An arginine on a helix of the target, a thioredoxin domain-containing protein from Hymenobacter, met the starting nanobody in two ways, pairing with a glutamate and lying against a phenylalanine. The structures and binding effects described here may be plausible, but all were computed rather than measured. Numbering is sequential along each chain, with no antibody scheme.

Target: MKIIDTNDEGLRTLIHDYPRVLAKFTSSNCPICELLAPPFERFALDTTYQTTAFLRLDASENPVARKMMDTKVAPFFVSYCRGQLVECDTLRTEEEVLQMLRQLQGCTDTAAVPV

Starting nanobody: QVQLVESGGGLVQAGGSLRLSCAASGRASSISVFGWFRQAPGKEREIVGAIRLYRGKTYYADSVRGRVTISRDYAQNTVYLQMNSLKPEDTAVYYCAADEFAFDLLILGAEDFDYWGQGTQVTVSS

In silico complex, binder last:
């Protein structure tokens, strides 16, 4: 699936449109964002993740994305399982992104979520 | 938008228990975190605890020292605050709060929540 370039409004809707969503928040002058762009695209095209939407947002232009990052820096990754926020953090390596993506693939959804 | 309505407040004797409820309506399916706050007379609003809806992880402020439990009713979009061993210093207006994007429970403050209930009074008599 192609990476979807989107914004705060798109994020709110897209997290409900797909079973799983992985969003990458970028900023200007971000070498690690550039380093992780090829592996992020490669994961998006991998058939293993064909039901996962891969989103990209520029945090400098998106106040909600900026708020989610709090004091952390780009590249900031956020994962959703059926509209529920699962995990978020600044990630610096392909292996860290893969680990978040693997945990997302194992997400539980629905009425079985324990209190 | 999300609307929050608290209930279950009232007068209770010291040492007693009380369960507060927070019913969420509107676009409640997008909520990531619920929080319970309280404001005692003459004090600033403070967090009591929070729950992240994905897998139900909870956080509790030190001031409640294991006397409270936050739980949820998945089917009704309702969260609960069970309070036990109540003390007069627990007397406050209790607020339910919610946010769509908050995640780290350990650093949450009132400014991190976009949606608030109107509050319910809890009074603990000696």
């Amino acid at each position: 699936m192609k990476i979807i370039d989107t914004n705060d409004e798109g994020l709110r809707t897209l997290i409900h449109d797909y079973p799983r969503v992985l969003a990458k928040f970028t900023s200007s002058n971000c070498p690690i964002c550039e380093l992780l762009a090829p592996p992020f695209e490669r994961f998006a095209l991998d058939t293993t993740y064909q039901t996962t939407a891969f989103l990209r947002l520029d945090a400098s232009e998106n106040p909600v994305a900026r708020k989610m990052m709090d004091t952390k820096v780009a590249p900031f990754f956020v994962s959703y399982c059926r509209g529920q926020l699962v995990e978020c953090d600044t990630l610096r390596t392909e292996e860290e992104v893969l680990q978040m993506l693997r945990q997302l693939q194992g997400c539980t959804d629905t009425a079985a979520v324990p209190v | 938008q999300v609307q929050l309505v608290e209930s279950g407040g009232g007068l209770v004797q010291a040492g007693g228990s009380l369960r507060l409820s927070c019913a969420a309506s509107g676009r409640a399916s997008s909520i990531s975190v619920f929080g319970w706050f309280r404001q005692a007379p003459g004090k600033e609003r403070e967090i009591v605890g929070a729950i992240r809806l994905y897998r139900g992880k909870t956080y509790y402020a030190d001031s409640v020292r294991g006397r409270v439990t936050i739980s949820r009713d998945y089917a009704q979009n309702t969260v609960y605050l069970q309070m036990n061993s109540l003390k007069p210093e627990d007397t406050a207006v209790y607020y339910c709060a919610a946010d769509e994007f908050a995640f780290d429970l350990l650093i949450l403050g009132a400014e991190d929540f976009d949606y608030w209930g109107q509050g319910t009074q809890v009074t603990v008599s000696s």

That arginine was R12, and its partners were E100 and F101 of the binder's CDR3. Nearby, binder F103 lay along the target strand from L85 to C88, while D99 and D114 paired with target K67. Each variant was made from the best binder so far, the parent sequence.

The first variant, S30Y/Y54A, replaced a CDR1 serine that grazed target H16 and a CDR2 tyrosine that rested on target V86 and hydrogen-bonded to the T108 backbone. Relative to the parent sequence, it was predicted to be a far poorer binder. No reliable pose emerged, and either the added bulk or the lost ring could have been responsible.

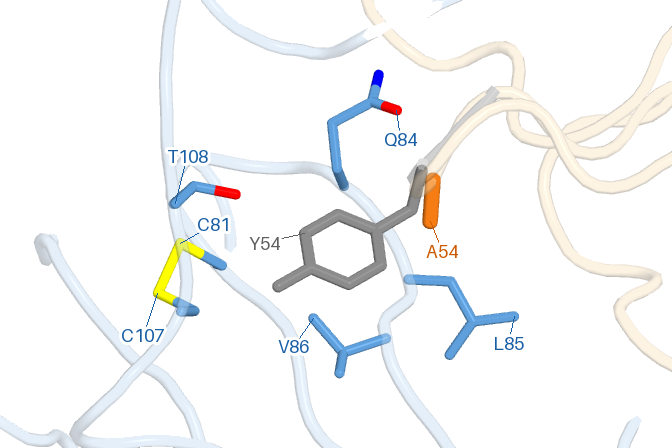
Y54A on the parent's pose, with the old side chain gray, the new one orange and target residues, including V86 and T108, blue. Here and below, any dashes link polar atoms that lie close in one sampled model; the description keeps to bonds found in a majority of the models.

S30N/L53M changed the same serine and a CDR2 leucine that brushed target Q84. The prediction was an improvement, and this became the parent sequence. N30 hydrogen-bonded to target H16 while M53 still only brushed Q84, so the amide's longer reach probably explained the gain.

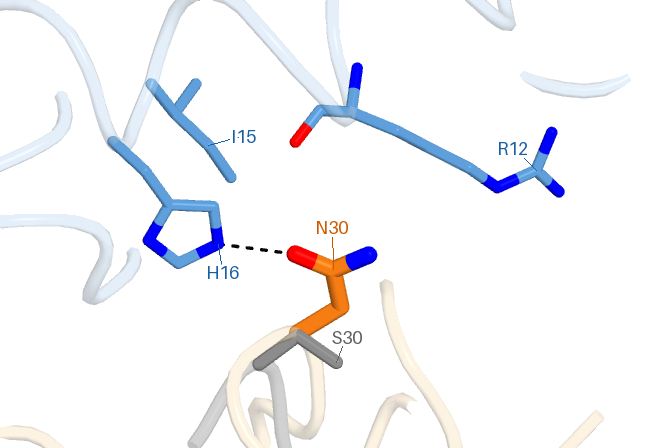
S30N beside target R12, I15 and H16.

N30S/M53A took that amide away from target H16 and trimmed the methionine near Q84. Computed binding was weaker. S30 only skimmed target H16 and G83, and A53 stayed marginal, again suggesting that the hydrogen bond mattered in this pose.

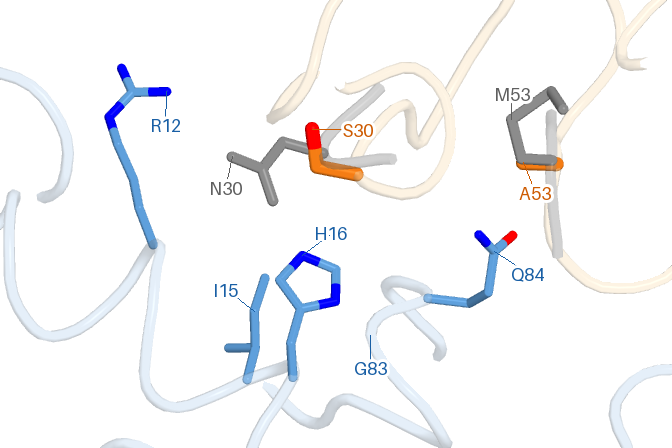
N30S/M53A with target H16, G83 and Q84.

Y54S/A102W altered the tyrosine, now against target Q84 and V86, and a CDR3 alanine that just reached L85. The change sharply decreased predicted affinity and left no dependable pose. Losing the tyrosine's packing or crowding the strand with tryptophan could each account for that.

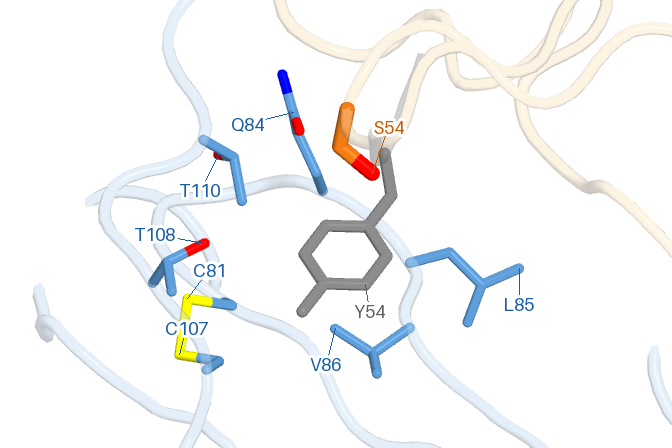
Y54S on the parent's pose, near target Q84 and V86.

I31V/E100D shortened a CDR1 isoleucine with no lasting target contact and the glutamate paired with R12. With both edits in, expected affinity was much higher, and they were carried forward. The pose shifted: D100 lay against target I15 and hydrogen-bonded to H16, with a backbone hydrogen bond to Y80, and V31 made a backbone bond to Q84.

Elsewhere in CDR1, R27 paired with target D17, A28 settled on H16 and N30 bonded to the R82 backbone. Binder D99 lost target K67, Y54 left Q84 and F103 left V86. The shorter side chains apparently allowed a seating whose new hydrogen bonds outweighed those losses.

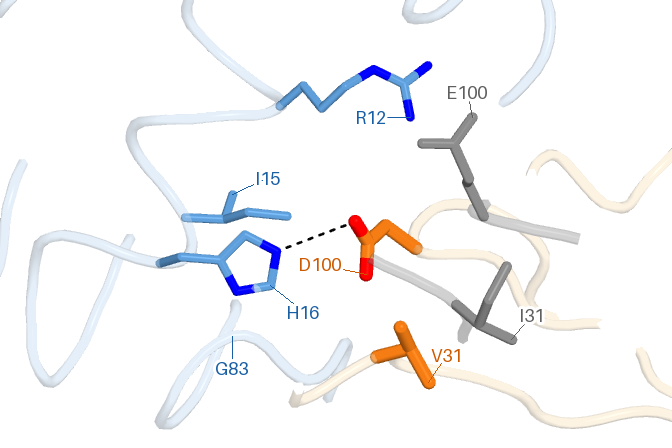
I31V/E100D with target R12, I15, H16 and G83.

A28Q/R52L replaced the alanine on target H16 and a CDR2 arginine lightly touching L85. This made a poorer predicted binder than the parent sequence. Q28 stayed on H16, L52 had no stable contact, and binder R27 and F103 lost target D17 and E87, respectively. Binder S32 and Y54 gained contacts, however, so the cause was unclear.

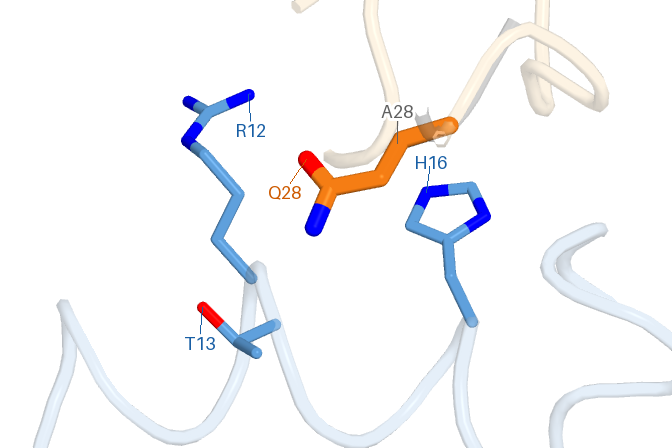
A28Q beside target R12, T13 and H16.

R27F/D100E removed the arginine paired with target D17 and lengthened the aspartate engaging I15, H16 and Y80. The prediction was a large regression. F27 found no steady partner, E100 returned to target R12, and the pose shifted, regaining earlier contacts at the expense of CDR1's. Since V31 was still present, the acid's length may have selected the seating, although R27F could have contributed.

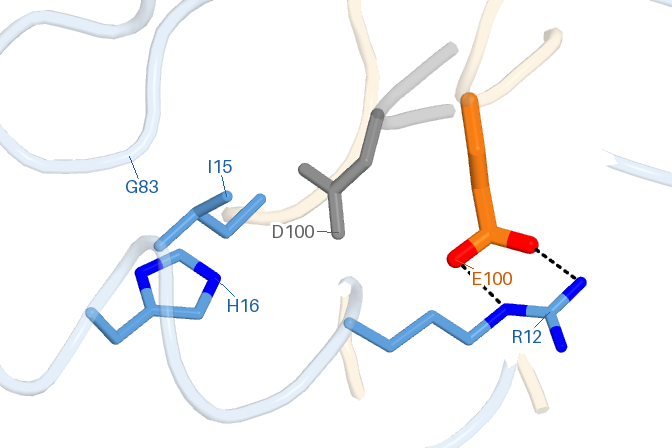
D100E with target R12, I15 and H16.

A28T/Y115N changed the alanine on target H16 and a CDR3 tyrosine hydrogen-bonded to R12. Computed binding was far weaker, without a trustworthy pose. Branched threonine may have fitted badly against the histidine, or asparagine may have fallen short of the arginine.

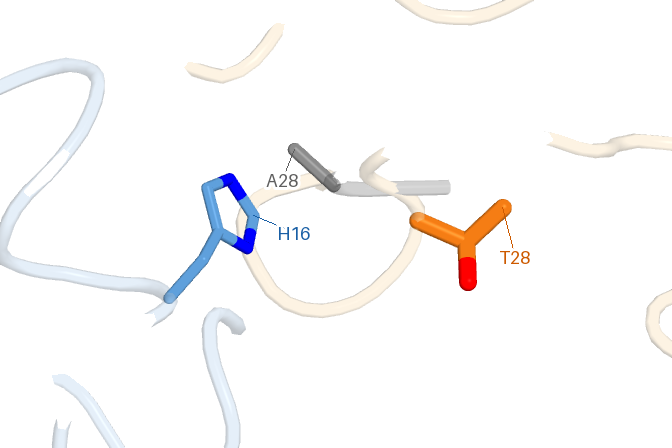
A28T on the parent's pose, beside target H16.

Y54F/F101Y took a hydroxyl from the ring on target V86 and C107 and added one to the ring among L11, R12, V64 and M68. The change greatly decreased predicted affinity, and the binder could not be placed reliably. Burying a hydroxyl in that largely nonpolar pocket would plausibly be costly, but Y54's hydroxyl may also have mattered.

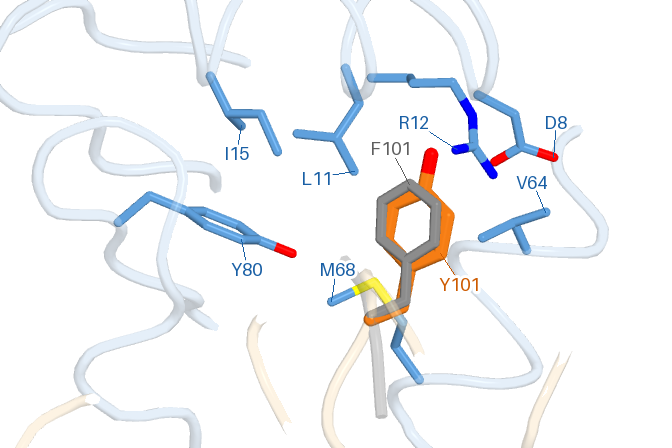
F101Y among target L11, R12, V64 and M68.

F101D/F103M replaced the pocket phenylalanine and the one covering target L85, E87 and C88. Once both were in, expected affinity was far lower, with no convincing pose. A carboxylate facing hydrophobic residues was the likeliest problem, perhaps compounded by losing the flat ring on the strand.

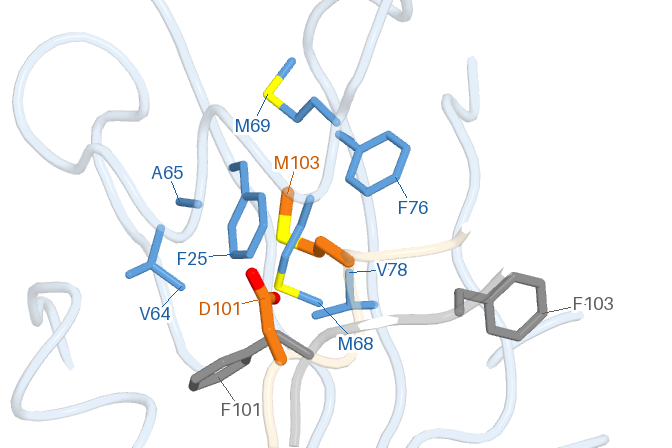
F101D/F103M on the parent's pose, near target V64, M68 and F76.

D100S/D112E altered two CDR3 aspartates, the first bonded to target H16 and the second paired with K67. Against the parent sequence, this was a much poorer binder in the prediction, and its pose was uncertain. Serine gave up charge and reach while glutamate added length, and either could have upset the polar contacts.

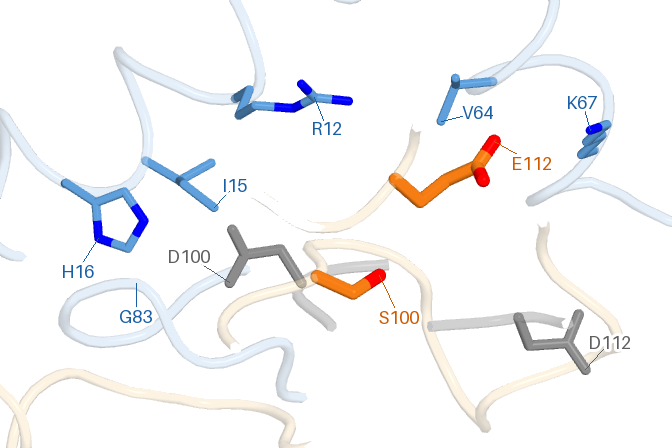
D100S/D112E with target I15, H16 and K67.

N30S/R55N replaced the asparagine bonded to target H16 and the R82 backbone, along with a CDR2 arginine resting on T110. The prediction was essentially no change, and the parent sequence stayed. S30 kept the R82 bond and added one to Q84, while N55 made no lasting contact. In this seating serine could apparently substitute for asparagine, having partners it had lacked earlier.

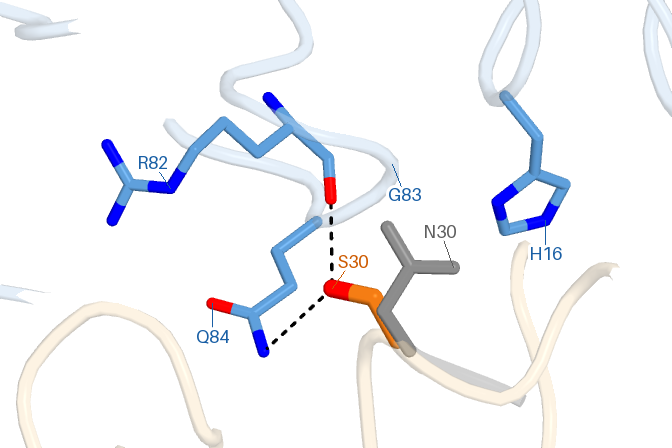
N30S with target H16, R82, G83 and Q84.

R55L/D100G changed the arginine on target T110 and removed the side chain against I15 and H16. Computed binding was much weaker, with no settled pose. Because the arginine had just proved replaceable, I suspect the glycine, which would lose those contacts and loosen the loop.

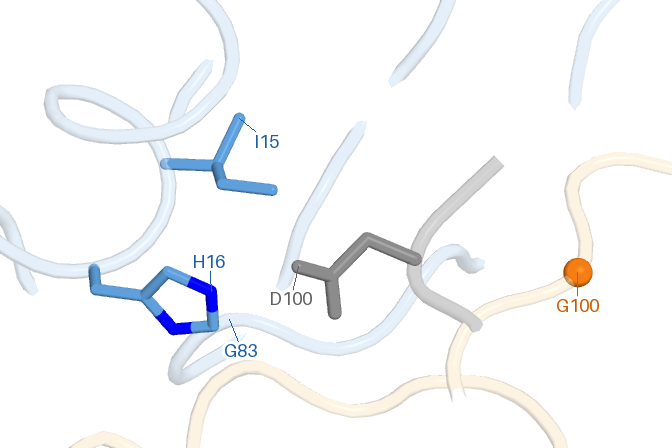
D100G on the parent's pose, near target I15, H16 and G83.

R27V/Y54A replaced the arginine paired with target D17 and the tyrosine on V86 and C107. The pair steeply decreased predicted affinity and gave no credible pose. Every variant lacking Y54 had fared badly, which implicated the tyrosine, though it had never been edited alone.

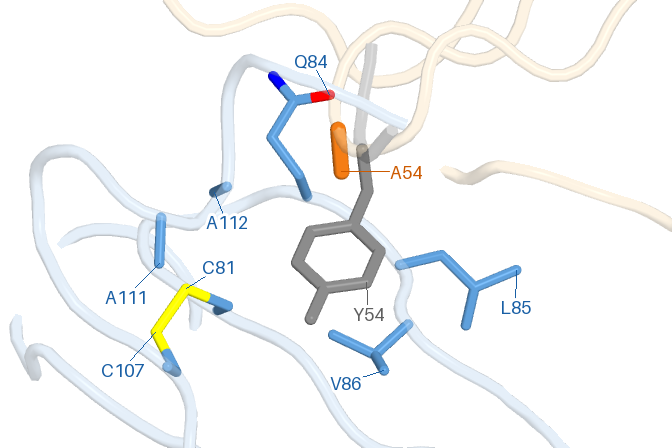
Y54A near target Q84, V86 and C107.

V31I/R55N enlarged the valine whose backbone bonded to target Q84 and again replaced the arginine on T110. With these in the sequence, expected affinity was far lower and the pose unresolved. R55N had been tolerated alongside N30S, so isoleucine was the likelier cause, perhaps through the shape of CDR1.

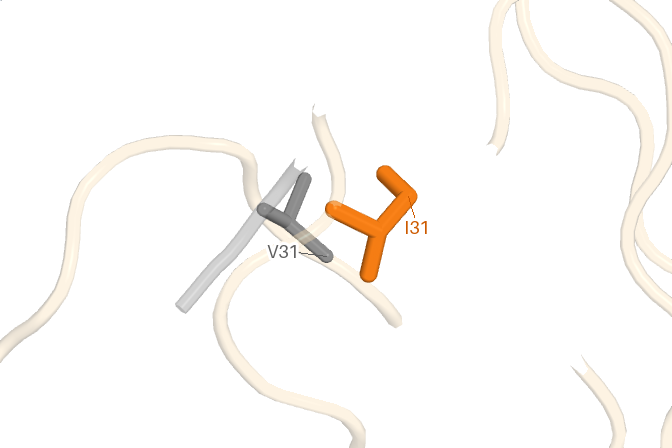
V31I, with no target residue near enough to draw.

F101L/Y115R changed the ring in the target's pocket and the tyrosine bonded to R12. It made a far poorer predicted binder than the parent sequence. L101 touched the same pocket residues but may have filled the space less well, and R115 held no contact, possibly repelled by target R12. A new salt bridge from binder D99 to R12 evidently did not compensate.

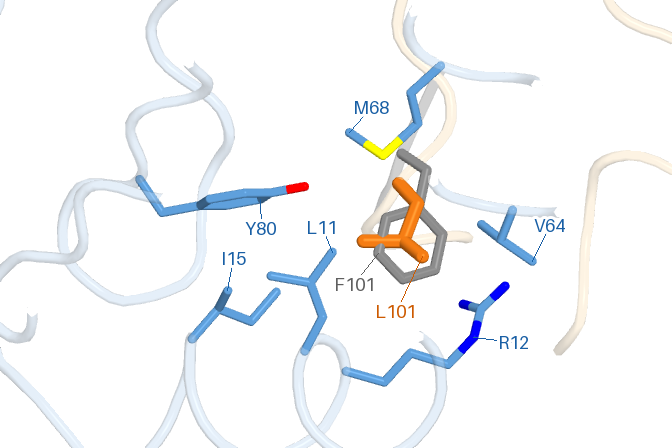
F101L among target L11, R12, V64 and M68.

R55D/L106D put acids in place of the arginine on target T110 and a CDR3 leucine with no persistent target contact. The prediction was an improvement, and this became the parent sequence. Neither aspartate engaged the target steadily; binder F103 regained V86, while R27 lost D17 and Y54 lost C107. These contacts did not explain the gain, which might have reflected overall charge or loop conformation.

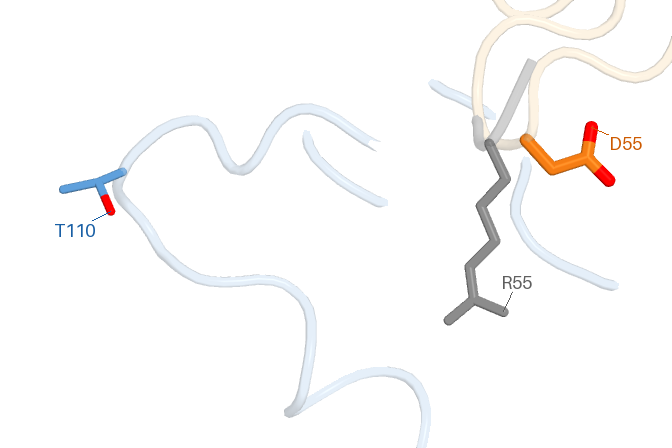
R55D near target T110.

A28T/N30L changed the alanine on target H16 and the asparagine now bonded to Q84 and the R82 backbone. Computed binding was far weaker, and no pose could be trusted. Leucine's side chain cannot hydrogen-bond as asparagine and serine had, though threonine, present in an earlier loss, was also suspect.

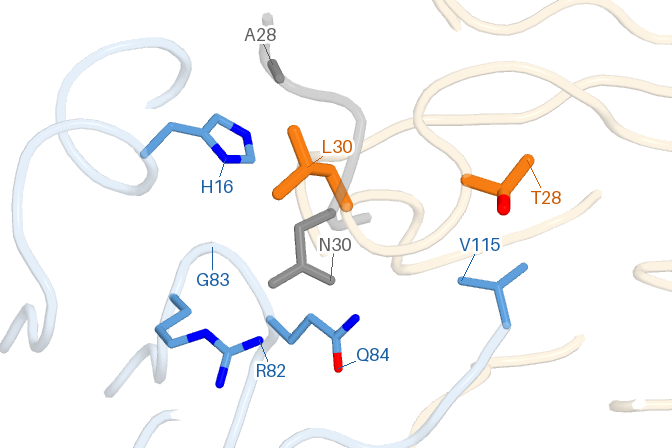
A28T/N30L with target H16, R82 and Q84.

The best design overall carried S30N/I31V/L53M/R55D/E100D/L106D. It was predicted to bind far better than the start, with a confidently modelled interface.

Final nanobody: QVQLVESGGGLVQAGGSLRLSCAASGRASNVSVFGWFRQAPGKEREIVGAIRMYDGKTYYADSVRGRVTISRDYAQNTVYLQMNSLKPEDTAVYYCAADDFAFDLDILGAEDFDYWGQGTQVTVSS

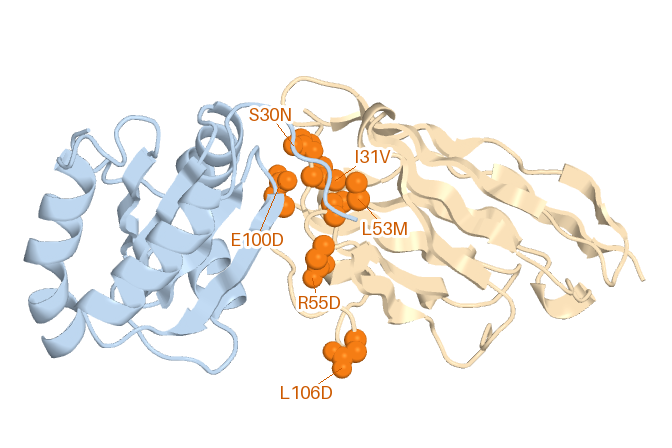
The whole final complex, with the target pale blue, the binder pale orange and side chains that differ from the start as orange spheres.

Against this target, the predictions favored an aromatic core on the binder: F101 in the pocket of target L11, R12, V64 and M68, F103 along L85 to C88, and Y54 on V86. Beside it they favored a short acid, D100, against target I15 and H16. CDR1 did best with compact residues: A28 on target H16, a small hydrogen-bonding side chain at 30, and V31 and S32 bonding to the target strand at Q84 and L85. Around the rim, binder D112 and D114 paired with target K67 and R12, and framework Y74 met R82, V113 and P114. Acids at binder positions 55 and 106 helped as a pair without steady contact.

The predictions argued against replacing binder Y54, F101, F103 or Y115, lengthening or shrinking D100, enlarging A28 or V31, or putting a bulky hydrophobic residue at 30. Because the edits always came in pairs, each of these single-position preferences remains an inference.